Designing a nanobody against a Faecalibaculum rodentium peptidase domain

The starting design is a nanobody that lays its CDR3 loop along the target, backbone to backbone, while CDR1, CDR2 and part of the framework cover the adjoining surface. Its target is the Peptidase S24/S26A/S26B/S26C domain-containing protein from Faecalibaculum rodentium. Every structure and outcome here is computed, not measured.

Target sequence: MDEVRGEYYPMDSSIHADFCLRAQGDSMTGARIYDGDIIFIQSSPVVENGQIAAVAVDDEATLKYFYQYGDTVVLRPANAKYEEMTYSREDLDHLRILGRAVAFQSGL

Starting nanobody: QVQLQESGGGLVQPGGSLRLSCSASGSGLRIYMMGWYRQALGKQRELVANITPGGTTNYIDSVKGRFTISRDNAKNMVYLQMNSLKPEDTAVYFCNALGYRTGGSGTARTYWGQGTQVTVSS

Predicted structure:
Amino acid sequence: MDEVRGEYYPMDSSIHADFCLRAQGDSMTGARIYDGDIIFIQSSPVVENGQIAAVAVDDEATLKYFYQYGDTVVLRPANAKYEEMTYSREDLDHLRILGRAVAFQSGL
Amino acid sequence: QVQLQESGGGLVQPGGSLRLSCSASGSGLRIYMMGWYRQALGKQRELVANITPGGTTNYIDSVKGRFTISRDNAKNMVYLQMNSLKPEDTAVYFCNALGYRTGGSGTARTYWGQGTQVTVSS
């Protein structure tokens, strides 16, 4: 239930983002990101700890809090009923950072 | 059903140039990002460059100033101009696209080509 949908959405000119995704499910409600919200993503191969990242996991895009400690990456949902995902060095081929969330827009 | 097809790889001497091309096709395919990754023998696949629909580019440090990514949105094509090639650039180069297909669940995902070999002989 961590998937995001592709979406074309005209962006507000004040938001510096490269693409948008539509949130699906409730894994990020603790960050006030709800099902159906439009999430604006700035493309980057690097995301800092504690930021919300768009990440491809086995080629499917998802939104999670991102943490990296050396060769260990933790993807944490913002909802306590879901477990975080931990990836080690040998798992890194399964992950690609797509960018960081810079804004969201509710409704629609 | 979604297909990414690379071309333009080959054998080249150090200091030489190659231009890679990739086309993306598929029913209802909408593409956000396109890019190039490479995988050298015994190493993990690494990003080389990507480009947004609006033309914003991103490169790894080792290729900055030597490689140029570009795209043709109308044709769903992405290109990688590789100049001043070095032996450490030897790898299989993979086209990648982030996108989705209209009319279904619309799940965003990445798509990969089969790869094209680039060999820079010393």

Residues are numbered sequentially along each chain. Binder Y32, M33 and L98 gather around target F19, while binder A108 and T110 form backbone hydrogen bonds with target A61 and D59, respectively. Each round mutates the binder, starting from the best design so far, and mutations carry forward only where stated.

1. What does G106I do to a glycine whose backbone hydrogen-bonds to that of target G6? It ranks worse, and the binder cannot be placed with confidence. Isoleucine branches close to the backbone and may restrict the shape of the loop.

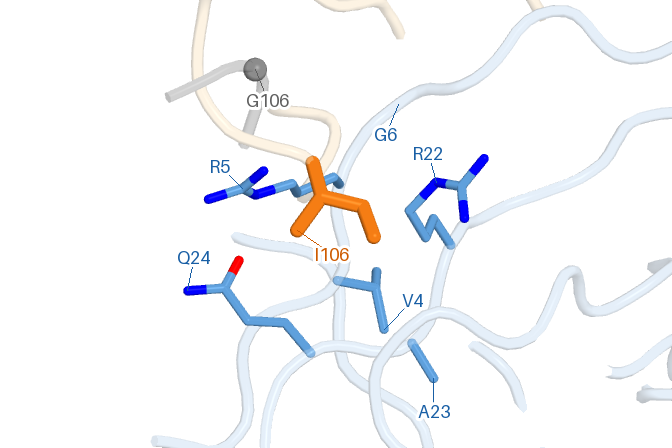
G106I overlaid on the earlier pose near target R5 and G6, with the old residue gray, the new one orange and the target blue. These views use one predicted model apiece and draw its polar contacts as dashes; the text counts only contacts that most of the models share.

2. How does Y32R fare, given that the tyrosine rests against target G6, E7 and F19 and hydrogen-bonds to the backbone of E7 and C20? The design ranks far worse, with no reliable placement. A charged side chain probably makes a poor neighbor for the nonpolar ring of target F19.

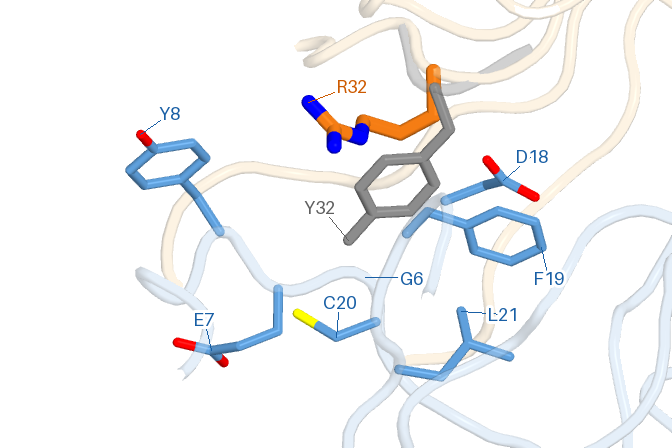
Y32R overlaid on the earlier pose near target E7, F19 and C20.

3. What about Y32P, at the same tyrosine beside target F19? This mutation is predicted to diminish binding, and its contacts are uncertain. Proline may bend CDR1 or reach too little of the target's ring.

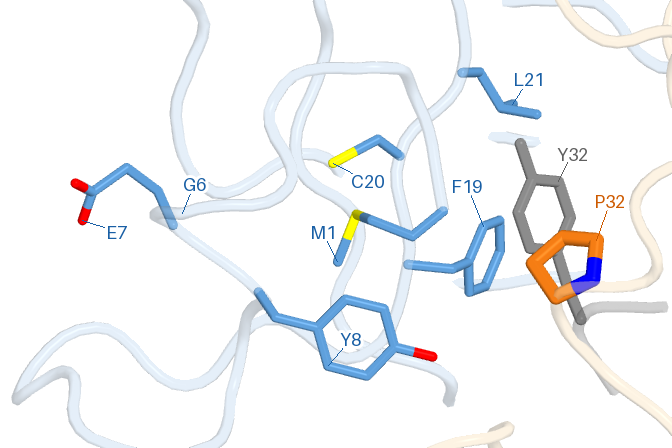
Y32P with target E7, F19 and C20.

4. What happens when Y100W enlarges an aromatic side chain lying against target G6 and E7? By the model, the design is far less likely to bind. No dependable arrangement emerges, but tryptophan may be too bulky this close to the target's backbone.

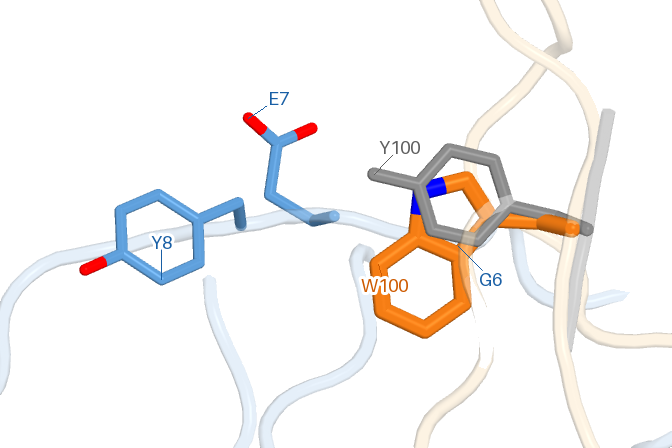
Y100W overlaid on the earlier pose near target G6, E7 and Y8.

5. How do G106S and R109L act together, where the glycine bonds to target G6 and the arginine touches target D59 and forms a salt bridge with E60? The pair ranks far worse and leaves the binder's position unclear. Losing the charge pairing could matter, though neither mutation is tested alone.

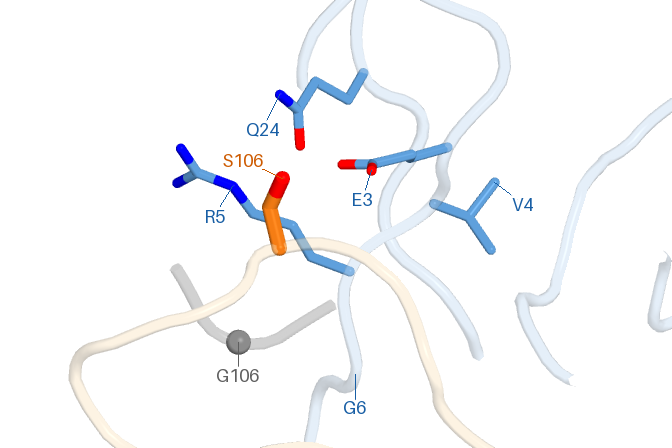
G106S overlaid on the earlier pose near target R5 and G6.

6. What follows from Y32E, beside target F19, combined with A108P, at an alanine whose backbone bonds to target V4 and A61? Predicted binding diminishes sharply, with no trustworthy pose. Either could be responsible: glutamate brings charge to a nonpolar contact, and proline lacks the backbone NH needed to donate a hydrogen bond.

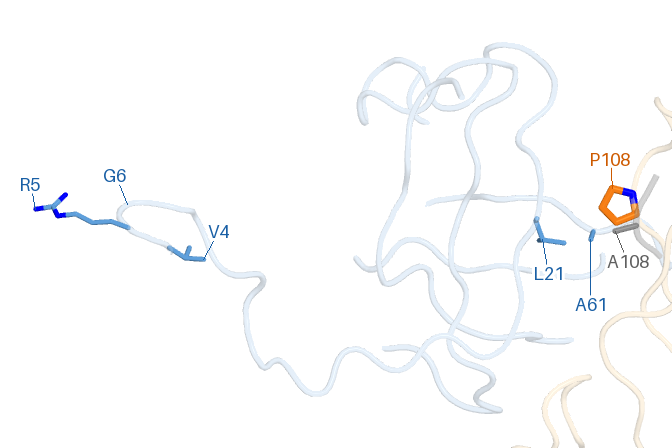
A108P with target V4 and A61.

7. What comes of T56S and T107Q, when the first threonine only grazes target D18 and the second touches and hydrogen-bonds to target E3? The pair ranks better, and both mutations carry forward. Binder S56 has no lasting contact, while Q107 hydrogen-bonds to the backbone of target V4 and A61 and lies against E60. Glutamine's longer reach may help, but its effect is not isolated.

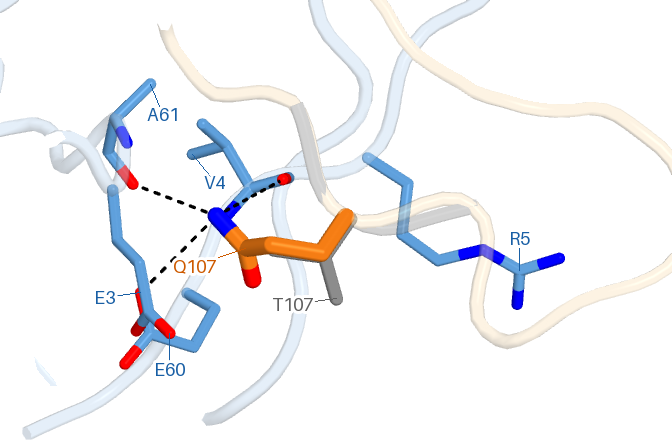
T107Q with target E3, V4, E60 and A61.

8. How does G106I behave in this updated design, where the glycine still bonds to target G6? It ranks far worse. The binder again lacks a reliable placement, consistent with a loop that accommodates isoleucine poorly.

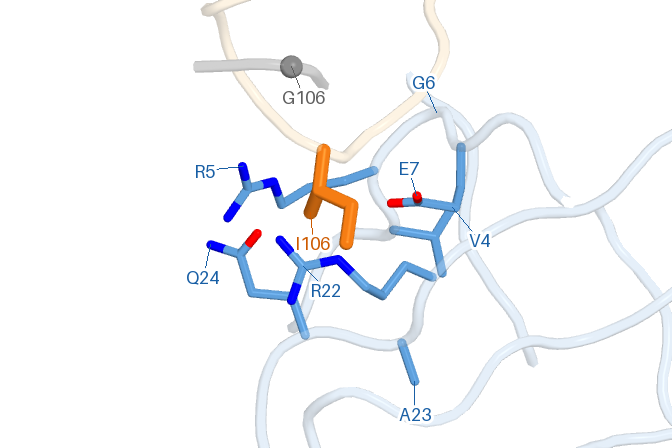
G106I overlaid on the earlier pose near target R5, G6 and E7.

9. And Y100W, now that the tyrosine leans on target G6 alone? It is predicted to diminish binding greatly. The contacts cannot be read with confidence, though the repeated result suggests little room for the larger ring system.

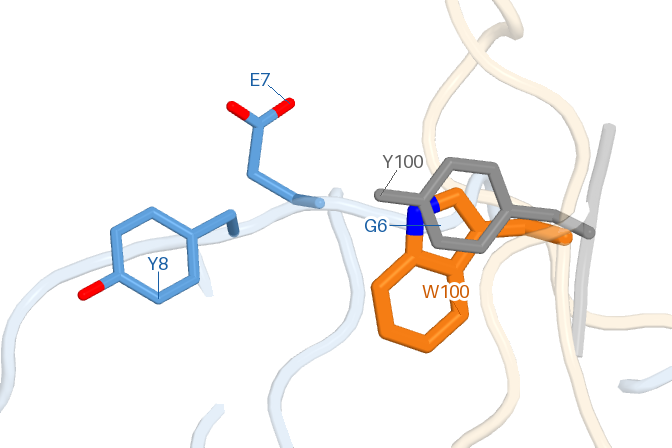
Y100W overlaid on the earlier pose near target G6, E7 and Y8.

10. What if M33I changes the methionine touching target F19 and S43, while Q107Y replaces the glutamine bonded to target V4 and A61? The model makes this design far less likely to bind and gives it no convincing position. Losing glutamine's amide or methionine's flexible reach could each explain it.

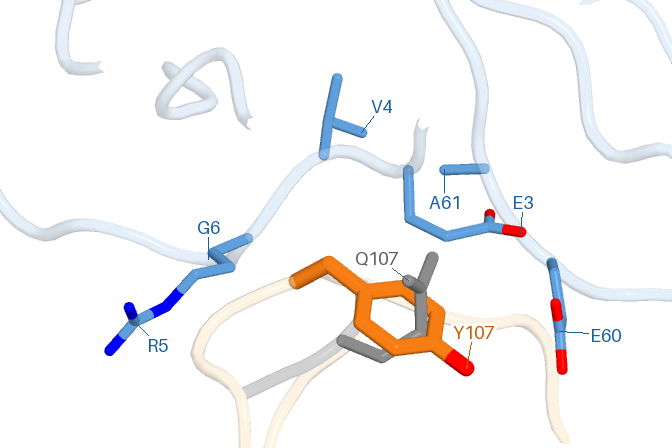
Q107Y overlaid on the earlier pose near target V4, E60 and A61.

11. What does Y32L do, replacing a tyrosine that contacts target G6 and F19 and bonds to the backbone of E7 and C20? It is predicted to boost binding greatly, giving the new best design so far. Binder L32 keeps only the contact with target F19. Elsewhere, binder M33 trades target S43 for target L98, binder Q44 meets target D93, and binder S56 hydrogen-bonds to target D18. A compact hydrophobic side chain may let the whole surface settle more snugly, outweighing the lost hydrogen bonds.

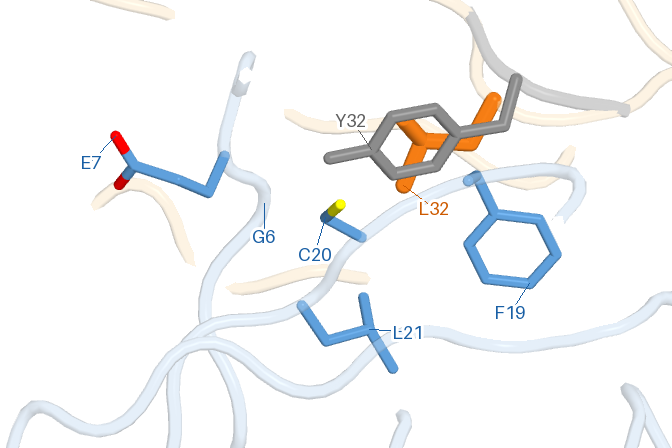
Y32L with target E7, F19 and C20.

12. How does M33L compare with the methionine now resting on target L98? It ranks about the same, so methionine stays. The leucine only brushes target S43 and L98, while binder Y100 gains contact with target E7 and binder S56 loses its bond to target D18. These shifts may offset one another.

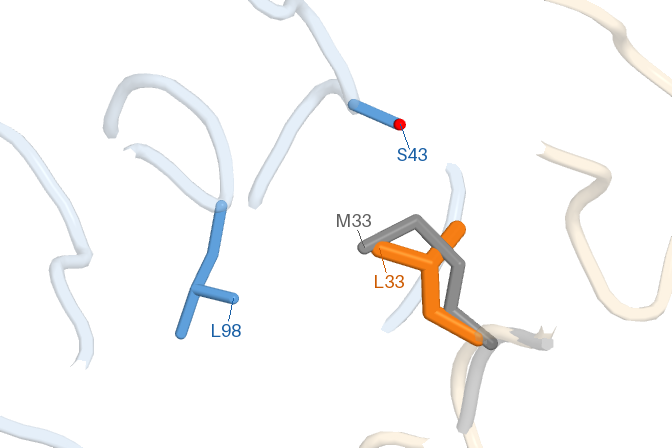
M33L with target S43 and L98.

13. What is the effect of T110L, where threonine hydrogen-bonds to target D59 through both backbone and side chain? The design ranks better, and the mutation is kept. Leucine preserves the backbone bond and nestles among target A56, D59, R96 and L98. Binder R45 gains packing and a backbone hydrogen bond with target R96, and binder R109 adds a salt bridge to target D59. Filling this partly nonpolar patch seems worth more than threonine's hydroxyl.

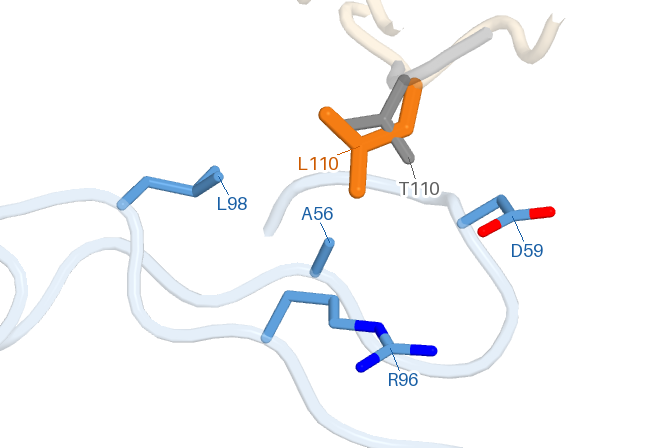
T110L with target A56, D59, R96 and L98.

14. What does G106Q change, now that the glycine has no persistent target contact? Predicted binding is essentially unchanged, and glycine stays. Glutamine just skims target V4, probably too lightly to matter.

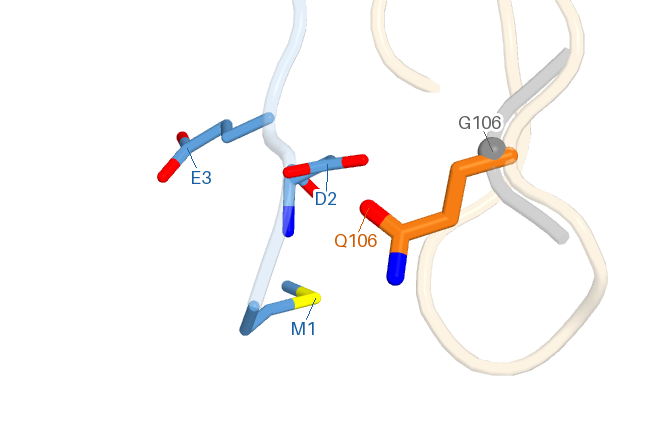
G106Q with target M1, D2 and E3.

15. How do L32I and R109Y fare, with the leucine against target F19 and the arginine forming salt bridges to target D59 and E60? Together they rank worse. Isoleucine still meets target F19, tyrosine lies against target E60, and binder S105 gains a backbone hydrogen bond to target Q24. The lost salt bridges are a plausible cause, although isoleucine's shape may contribute.

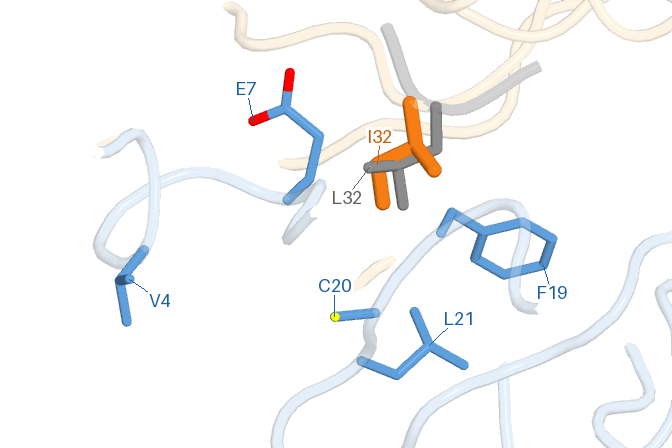
L32I with target F19, C20 and L21.

16. What happens with P53E, at a CDR2 proline that makes no regular contact with the target? The ranking is about level, and proline stays. Glutamate finds no stable partner either, which probably explains the result.

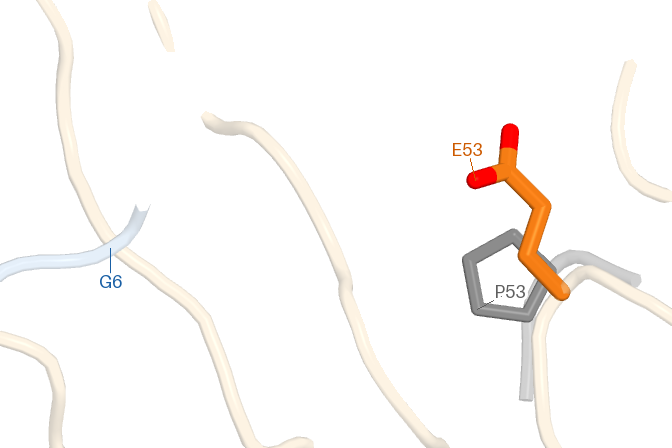
P53E with target G6.

17. What does A108G do to an alanine whose backbone pairs with target A61? The design is less likely to bind, by the model. That bond survives, but binder R45 loses its packing against target R96, binder L47 leaves target P45, and binder S56 loses its bond to target D18. Binder M33 and S105 gain contacts with target S43 and Q24, respectively. Removing the methyl group may loosen CDR3 and shift how the nanobody sits.

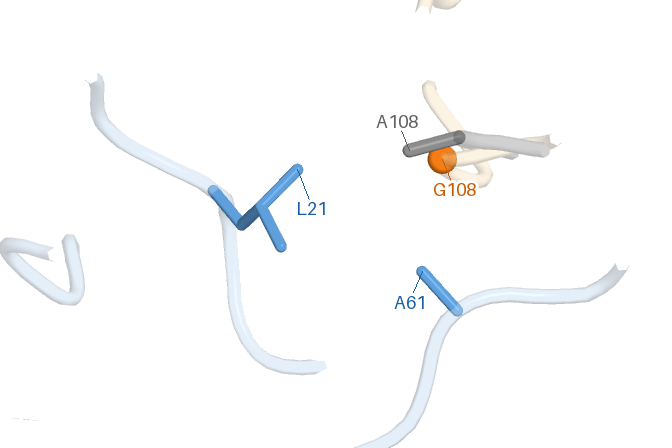
A108G with target L21 and A61.

18. What comes of G106E, which puts a negative charge where glycine has no settled contact? It ranks about the same and is not kept. Glutamate forms a salt bridge with target R5 and a backbone hydrogen bond with target G6, so the contacts alone do not explain the unchanged ranking.

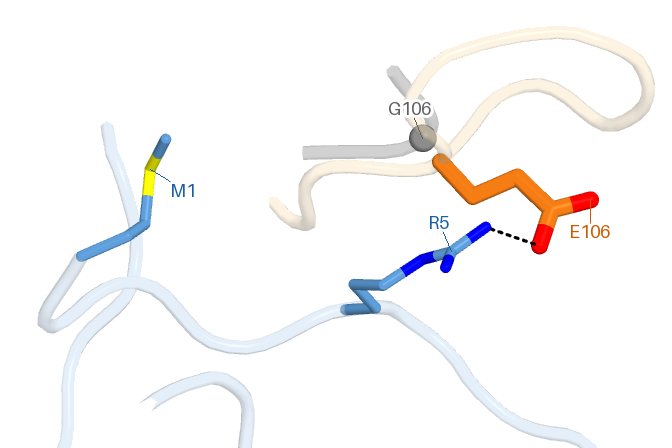
G106E with target M1 and R5.

The best design overall comes from round 13 and carries Y32L, T56S, T107Q and T110L. It ranks far better than the start, and its interface is predicted with confidence.

Final nanobody: QVQLQESGGGLVQPGGSLRLSCSASGSGLRILMMGWYRQALGKQRELVANITPGGSTNYIDSVKGRFTISRDNAKNMVYLQMNSLKPEDTAVYFCNALGYRTGGSGQARLYWGQGTQVTVSS

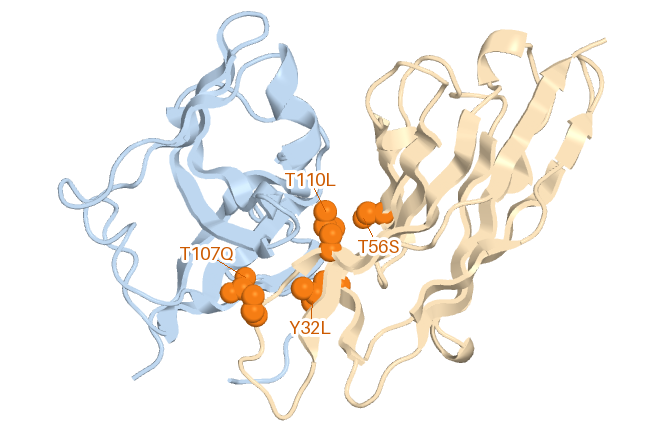
The final complex, with the target pale blue, the binder pale orange and the side chains that differ from the start as orange spheres.

The predictions favor well-fitted hydrophobic side chains at two binder positions: leucine at 32, against target F19, and leucine at 110, among target A56, D59, R96 and L98. Each improves the ranking as a single mutation despite giving up side-chain hydrogen bonding. Binder M33 and L98 complete the cover over target F19 and L98, and leucine does about as well at 33.

Along target D59 to A61, they favor backbone pairing and complementary charge: alanine at binder 108 and, on the less direct evidence of paired mutations, glutamine at 107 and arginine at 109. In the final design, binder position 53 accepts glutamate and 106 accepts glutamate or glutamine, without predicted benefit.

In the binder, the predictions argue against charge or proline at 32, tryptophan at 100, isoleucine at 106, and glycine or probably proline at 108.